Q: Which surface of the target, a response regulator from Echinicola (possibly just one domain of it), does the binder cover?

Target sequence: MSKILILEKDQNFSSNICEILELYNYQTQQCYETHNLLKQIDDFVPDLLILSVSLDQKQSGIELVKKILPDNGLPILFISDQYLSEIFGNELKLMNNALIIYKPFSINQLISSVKEATTKLIN

Starting minibinder: SNERVTRVVRGKKGILALIEKRGADDDSPAFFWFTNPDGESELYFADGASSFEVLAEKFFGDDDDAEEEDDPDSEPIFALMPEEDLRIVRAAFR

Computed backbone of the complex, before any changes:
């Protein structure tokens, strides 16, 4: 059973995602604060990290991952609105452990991306 | 039941509905449900930010005849939804 850690400040959105993923037989845990991320990764040992590109006004999720999870091989699924800057989009293309999904996304899009990330990127 | 349809747009590409939990505030989770004339459908995660207008523009932006219903009824939409889609919404809203 694949384990998914979700870093998302909007607790209702995050909980909705987690409930749907659990209907599809994933085990989930929510992370609400970036300073807790490394500890939760160490404790939960996830197979996939899902996080928003837009964490707050001054920090992108891409920059956070590159700073605190460099080259650790943990698959990443980024969630973004469709206004991702060209600079951040180009940085994502250089990451070999990451996929991105754009809001609004369907349940089918989420499940397909999670399956792709947990089967292709780990290998 | 906890689910209610609060917005509906109909056009050439199909029907888009916003499904919300009864009594929820603006920050509560919701779903969009889209179906095309062939009966293929999708549930989307709605966040509170702007998603309905984005999706309506995506499906109906080129459709001059698309119209949003005033005060839509939930029952006709739920009758159209595949049983699996409605079950997912109900499970999420419990």

A: It covers a target helix bearing F13, N16, I20 and L23, and the stretch from K103 to N108, where a loop enters another helix. The binder's fourth strand runs along that stretch. All structures and binding effects here come from computation, not measurement.

Q: Is a design with the binder edits F31->N, L43->R and D47->G predicted to hold the target more tightly?

A: Seemingly not; its grip loosens greatly, and no reliable bound structure emerges. F31, on the third strand, lay against the target's N16 and I20; L43, on the fourth, against target I107; and loop residue D47 formed a salt bridge with target K103. Losing greasy surface and a charge pair could both hurt, but the edits cannot be judged separately.

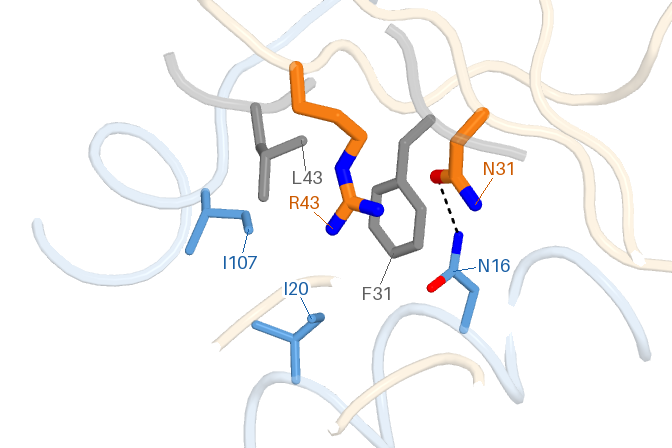
L43->R and F31->N near target N16, I20 and I107, with old side chains gray, new ones orange and target residues blue. The close-ups each come from a single predicted structure, whose polar contacts are dashed; the text follows the consensus of the predictions, so the two can differ.

Q: Would E42->S outcompete the working design?

A: No, it is predicted to lose. On the fourth strand, E42 hydrogen-bonds to the target's S106 and N108. Serine only grazes S106, probably being too short to replace those bonds.

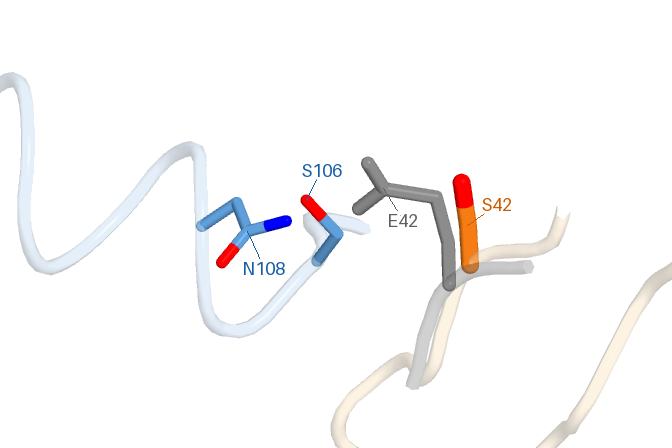
E42->S with target S106 and N108.

Q: Is predicted binding diminished by E42->Y?

A: Yes, greatly. Tyrosine also loses both hydrogen bonds, while binder P29 slips off target N16 and binder F45 off target S106. A bulky ring seems a poor substitute for a carboxylate at this polar spot.

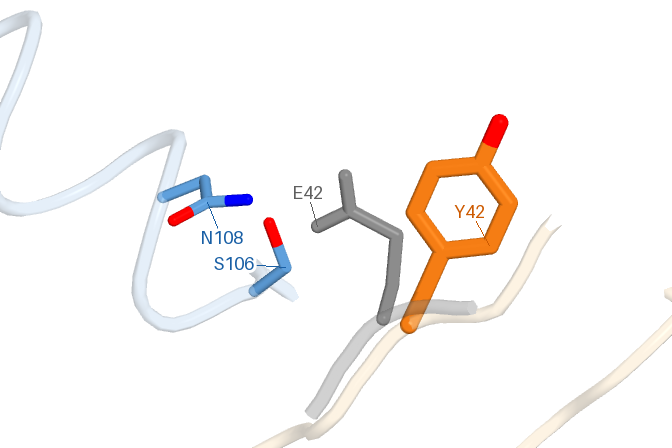
E42->Y beside target S106 and N108.

Q: Should I expect A30->H, L43->Q and S51->M to leave binding intact, or change it?

A: Expect a change, much for the worse, with no dependable placement on the target. A30, on the third strand, only brushed target N16, and S51, in the first helix, target P104. Polar glutamine may suit the target's I107 poorly, though either enlarged neighbour of the interface could also be responsible.

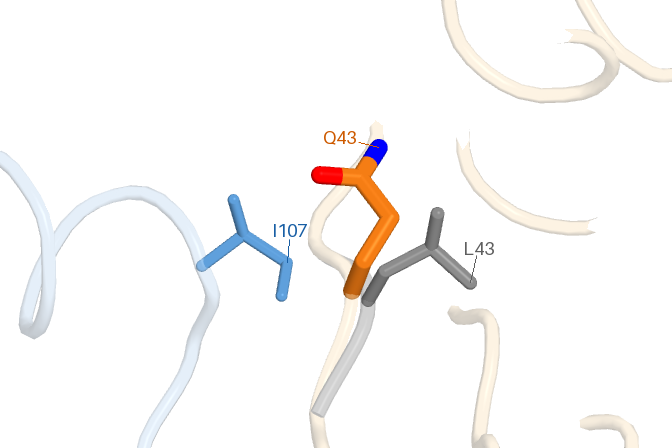
L43->Q with target I107.

Q: Is combining E42->Y, L43->I and A92->H a predicted improvement?

A: No, a large step backward. I43 keeps leucine's backbone hydrogen bond and side-chain contact with target I107. H92, in the third helix, adds hydrogen bonds to target N16 and E19, which alanine only skimmed. But Y42 again loses the bonds to target S106 and N108, and that edit fared very badly alone.

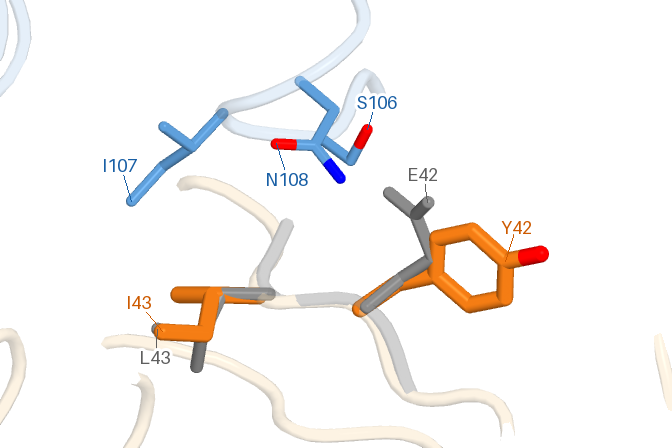
L43->I and E42->Y near target S106, I107 and N108.

Q: Does V54->A tighten the modelled grip?

A: Seemingly not; it loosens. V54, in the first helix, rests on the target's P104, and alanine makes no lasting contact. Binder F45 picks up target F13, but that apparently does not compensate for uncovering the proline ring.

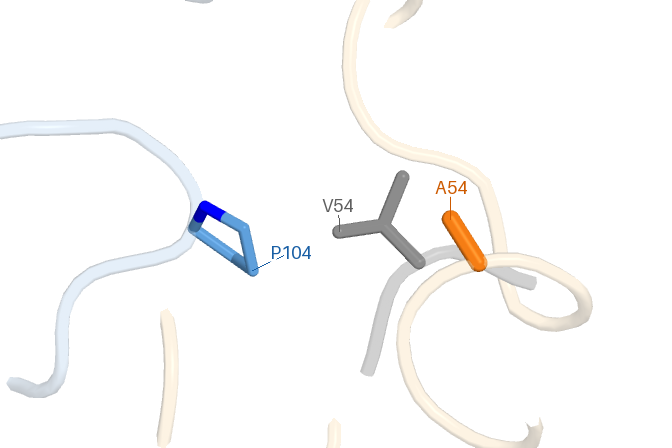
V54->A with target P104.

Q: Would P29->T beat the working design?

A: No, it is predicted to lose badly. This loop proline touches the target's N12 and N16, while threonine keeps only N16. So small a contact change hardly explains the drop; proline's rigidity may help shape the loop.

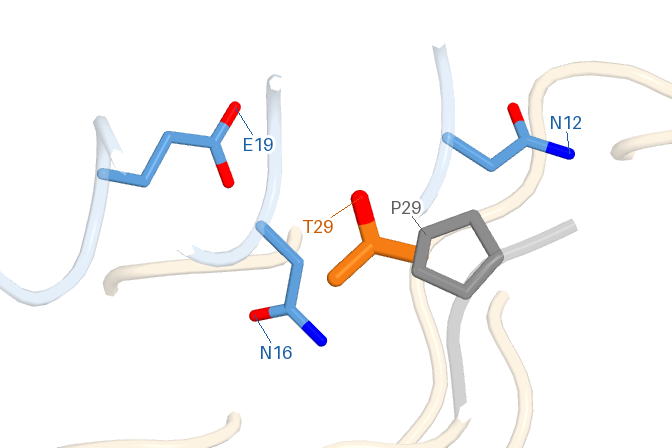
P29->T near target N12, N16 and E19.

Q: Does L43->F diminish computed binding?

A: No, it enhances it, and this becomes the working design. Phenylalanine keeps the backbone bond and side-chain contact with target I107, and its larger nonpolar face may cover that residue better. Elsewhere, binder S50 gains contact with target P104, while binder E42 loses its bond to target N108.

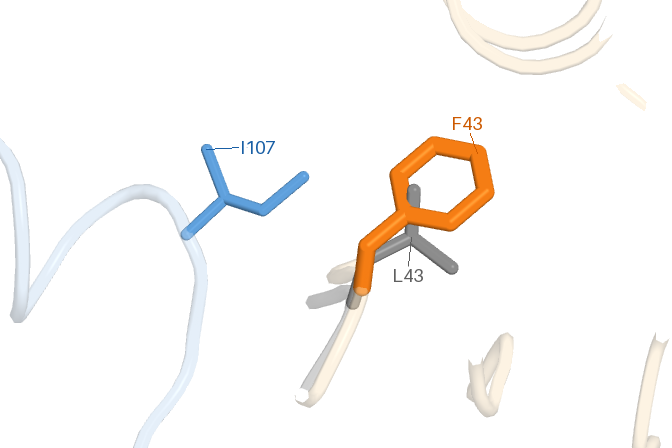
L43->F with target I107.

Q: Should S51->Y leave binding intact, or change it?

A: It should leave it about intact, so the edit is not kept. Serine had no persistent contact here, whereas tyrosine hydrogen-bonds to target D81 and lies against target K103 and P104. Other contacts form too, but binder F45 loses the target's I17, S106 and I107, so gains and losses may cancel.

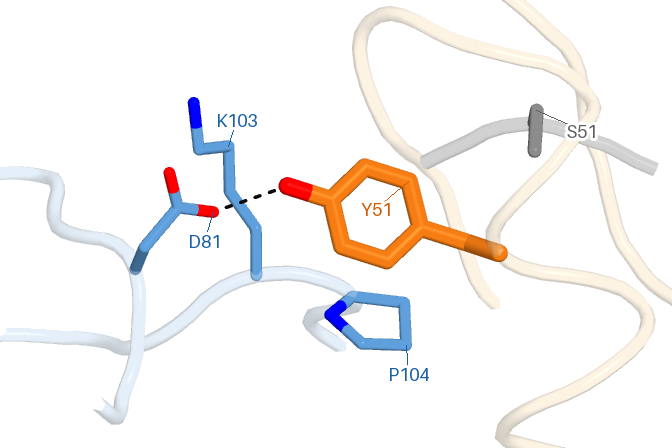
S51->Y among target D81, K103 and P104.

Q: Is F45->L predicted to improve on the working design?

A: No, it is a step backward. From the fourth strand, F45 reaches the target's F13, N16, I17, I20, F105, S106, I107 and L110. Leucine keeps the backbone bond to F105, but its side chain meets only F105 and I107. In this design, it seems to fill the largely hydrophobic pocket less well.

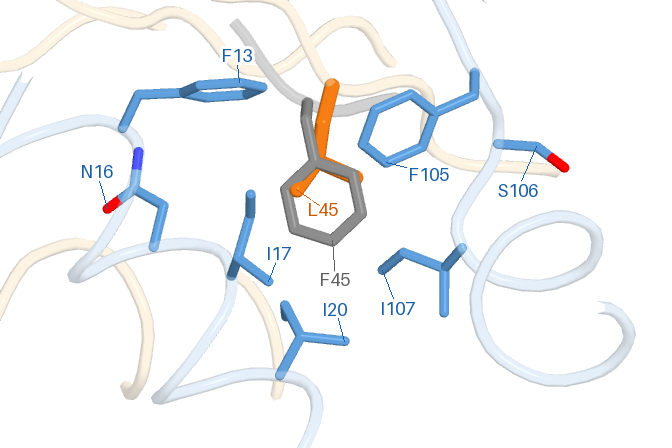
F45->L with target F13, N16, I17, I20, F105, S106 and I107.

Q: Do F31->W, E42->D and D47->A give a tighter predicted hold?

A: Seemingly not; it is far looser. W31 retains contact with target N16 and I20, and D42 hydrogen-bonds to target S106 and N108, where glutamate was only touching S106. A47 escapes the like charge of target D10 but gives up target F13 and the salt bridge to K103. That loss is a plausible cause, though not isolated.

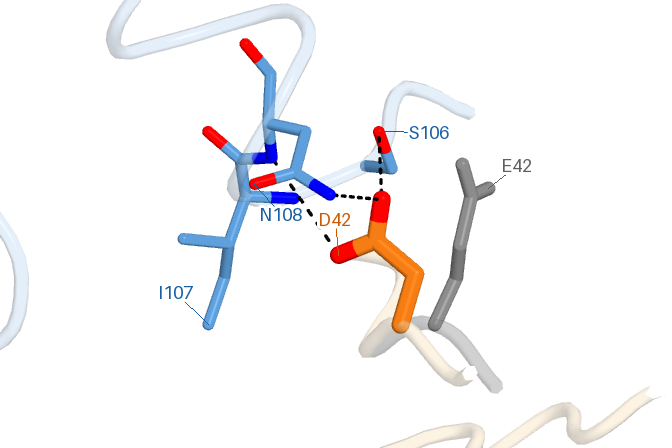
E42->D beside target S106, I107 and N108.

Q: Would D27->H, E42->Q and F45->Y together outcompete the working design?

A: No, they are predicted to lose heavily, with no convincing complex. Loop residue D27 had a backbone hydrogen bond to target N12, and E42 touched target S106. Tyrosine could bring a hydroxyl into the greasy pocket that F45 filled, which may be costly, but the blame cannot be assigned.

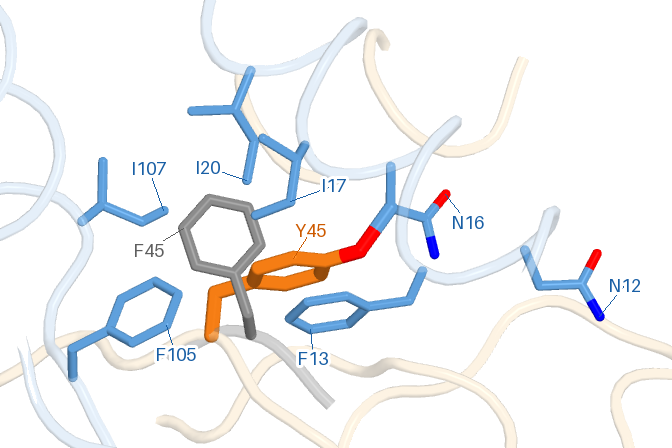
F45->Y with target residues including F13, I17, I20, F105 and I107.

Q: Is modelled binding diminished by E20->A?

A: Yes, it is. Neither side chain at this position on the binder's second strand keeps contact with the target, so the effect is presumably indirect. Contacts shift elsewhere, with binder D47 leaving target F13 and binder P29 reaching it, but they offer no clear explanation.

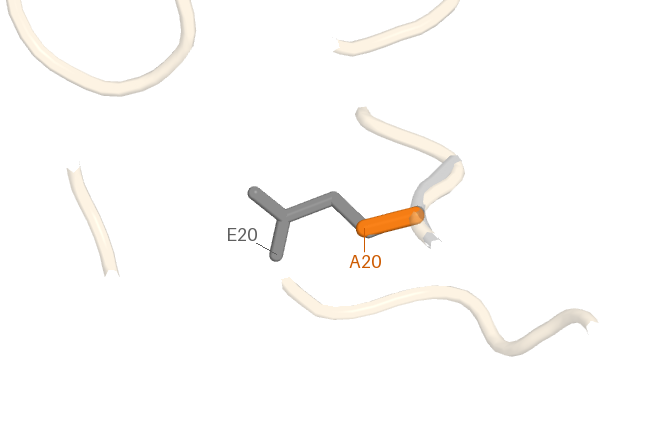
E20->A, with the old binder laid onto the new pose and no target residue close enough to draw.

Q: What should I expect of P29->F, E42->R and Y44->F: intact binding, or a change?

A: Expect a large change for the worse, and no trustworthy binding arrangement. P29 only grazed the target's N16 and E19 here. Arginine reverses the charge beside target S106, and phenylalanine removes the hydroxyl from Y44, a fourth-strand residue lying on target F105 and S106. Positions 29 and 42 already looked sensitive, so Y44->F may or may not contribute.

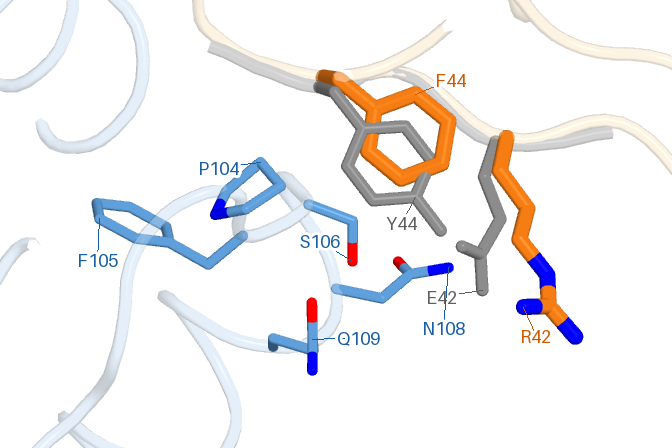
Y44->F and E42->R near target F105, S106 and N108, with the variant laid onto the earlier design's pose.

Q: Are D27->N, A91->P and A92->R a predicted improvement?

A: No, a long step backward. R92 gains a salt bridge with target E19 and a hydrogen bond to target N16. However, N27 loses target N12, and P91 loses alanine's contact with target L23. Proline may also distort the third helix, though its share is unknown.

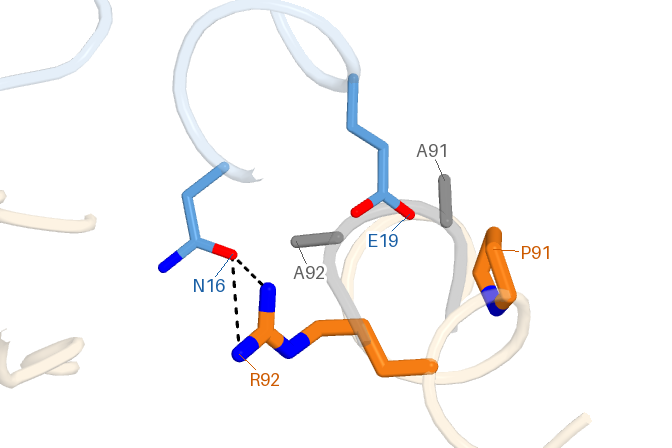
A92->R and A91->P near target N16 and E19, with the old binder laid onto the new pose.

Q: Is a design with D26->P, F43->L and F45->L expected to hold on more tightly?

A: Seemingly yes, and it becomes the working design. P26 gives up aspartate's backbone bond to target N12, and the restored L43 keeps both interactions with target I107. L45 covers less than phenylalanine did, touching target F13, N16 and F105 and keeping its backbone bond. Binder P29 gains target N12 and F13, and binder E42 regains its bond to target N108.

F45->L hurt alone, and F43->L undoes an earlier gain, so context evidently matters. Proline may stiffen the loop favorably, or the leucines may fit better together; no design separates these possibilities.

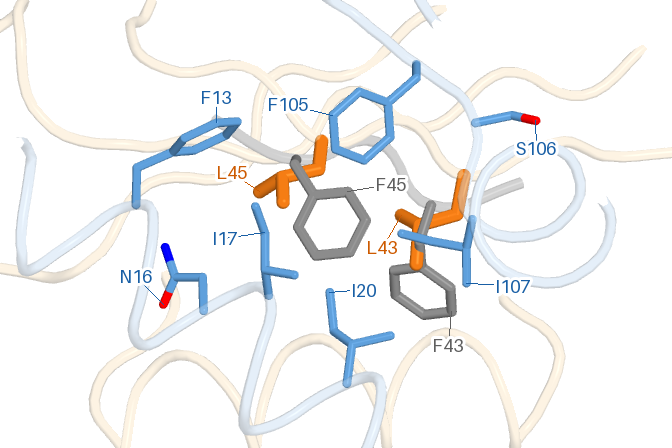
F45->L and F43->L with target residues including F13, N16, F105 and I107.

Q: Would E84->K outcompete the working design?

A: Plausibly not; they look evenly matched in the predictions, and E84 stays. From the third helix it hydrogen-bonds to target Y24, while lysine finds no stable partner. That bond seems to contribute little.

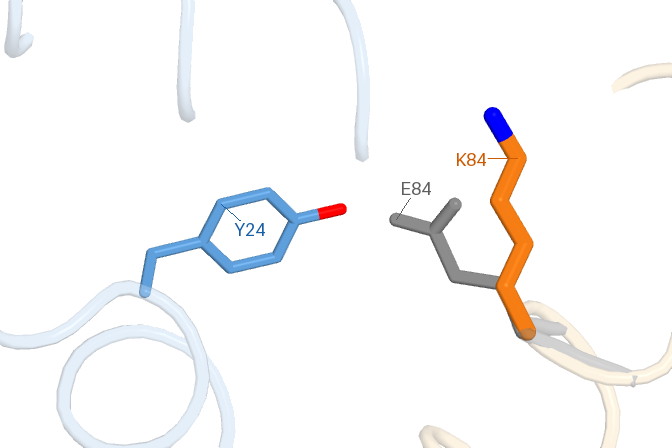
E84->K with target Y24.

Q: Do P29->M, S51->L and I88->R diminish predicted binding?

A: Yes, severely, and no credible complex forms. P29 touched target N12 and F13, and S51 touched target P104. I88, in the third helix, sat against the target's I20, L23 and I107, a greasy patch likely to resist a charge. Replacing P29 could also account for much of the loss.

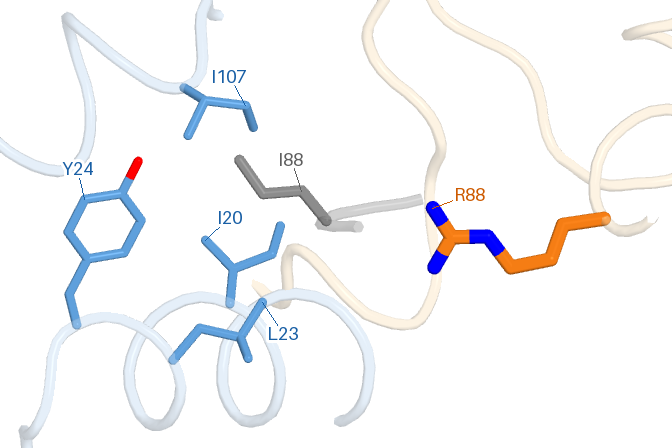
I88->R near target I20, L23, Y24 and I107, with the variant laid onto the earlier design's pose.

Q: Which design is best overall?

A: The one differing from the start by D26->P and F45->L, with position 43 back to leucine. It is predicted to bind far better than the start, with a confidently modelled interface.

Final sequence: SNERVTRVVRGKKGILALIEKRGADPDSPAFFWFTNPDGESELYLADGASSFEVLAEKFFGDDDDAEEEDDPDSEPIFALMPEEDLRIVRAAFR

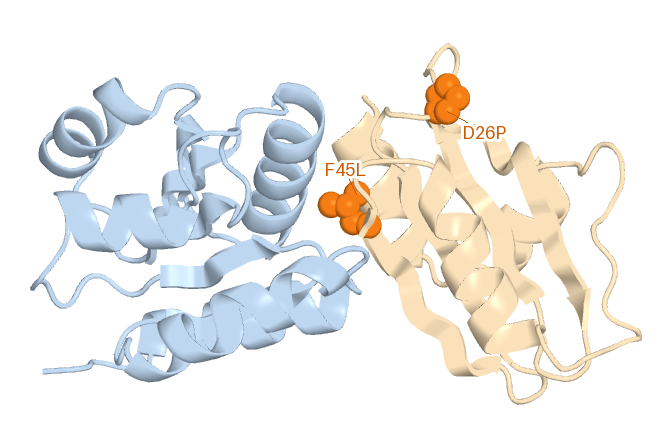
The final complex, with the target pale blue, the binder pale orange and side chains that differ from the start as orange spheres.

Q: What does this target want from a binder?

A: The predictions favor a strand whose positions 43 and 45 make backbone hydrogen bonds to target I107 and F105. Both suit leucine or phenylalanine, depending on the surrounding edits. Nonpolar binder residues F31, I88 and A91 cover the target's I20 and L23 patch, binder Y44 lies along target F105 and S106, and valine is preferred to alanine at binder position 54.

At the edges, they favor glutamate at 42 for target S106 and N108, and proline at 29. The best design also has proline at 26 and D47 paired with target K103, though neither was tested alone.

Avoid serine or tyrosine at 42, threonine at 29 and alanine at binder position 20. Polar or charged groups at 43, 45 and 88, and proline at 91, look risky, but appeared only in combinations. Extra hydrogen bonds from positions 51 or 92 came with no overall predicted gain.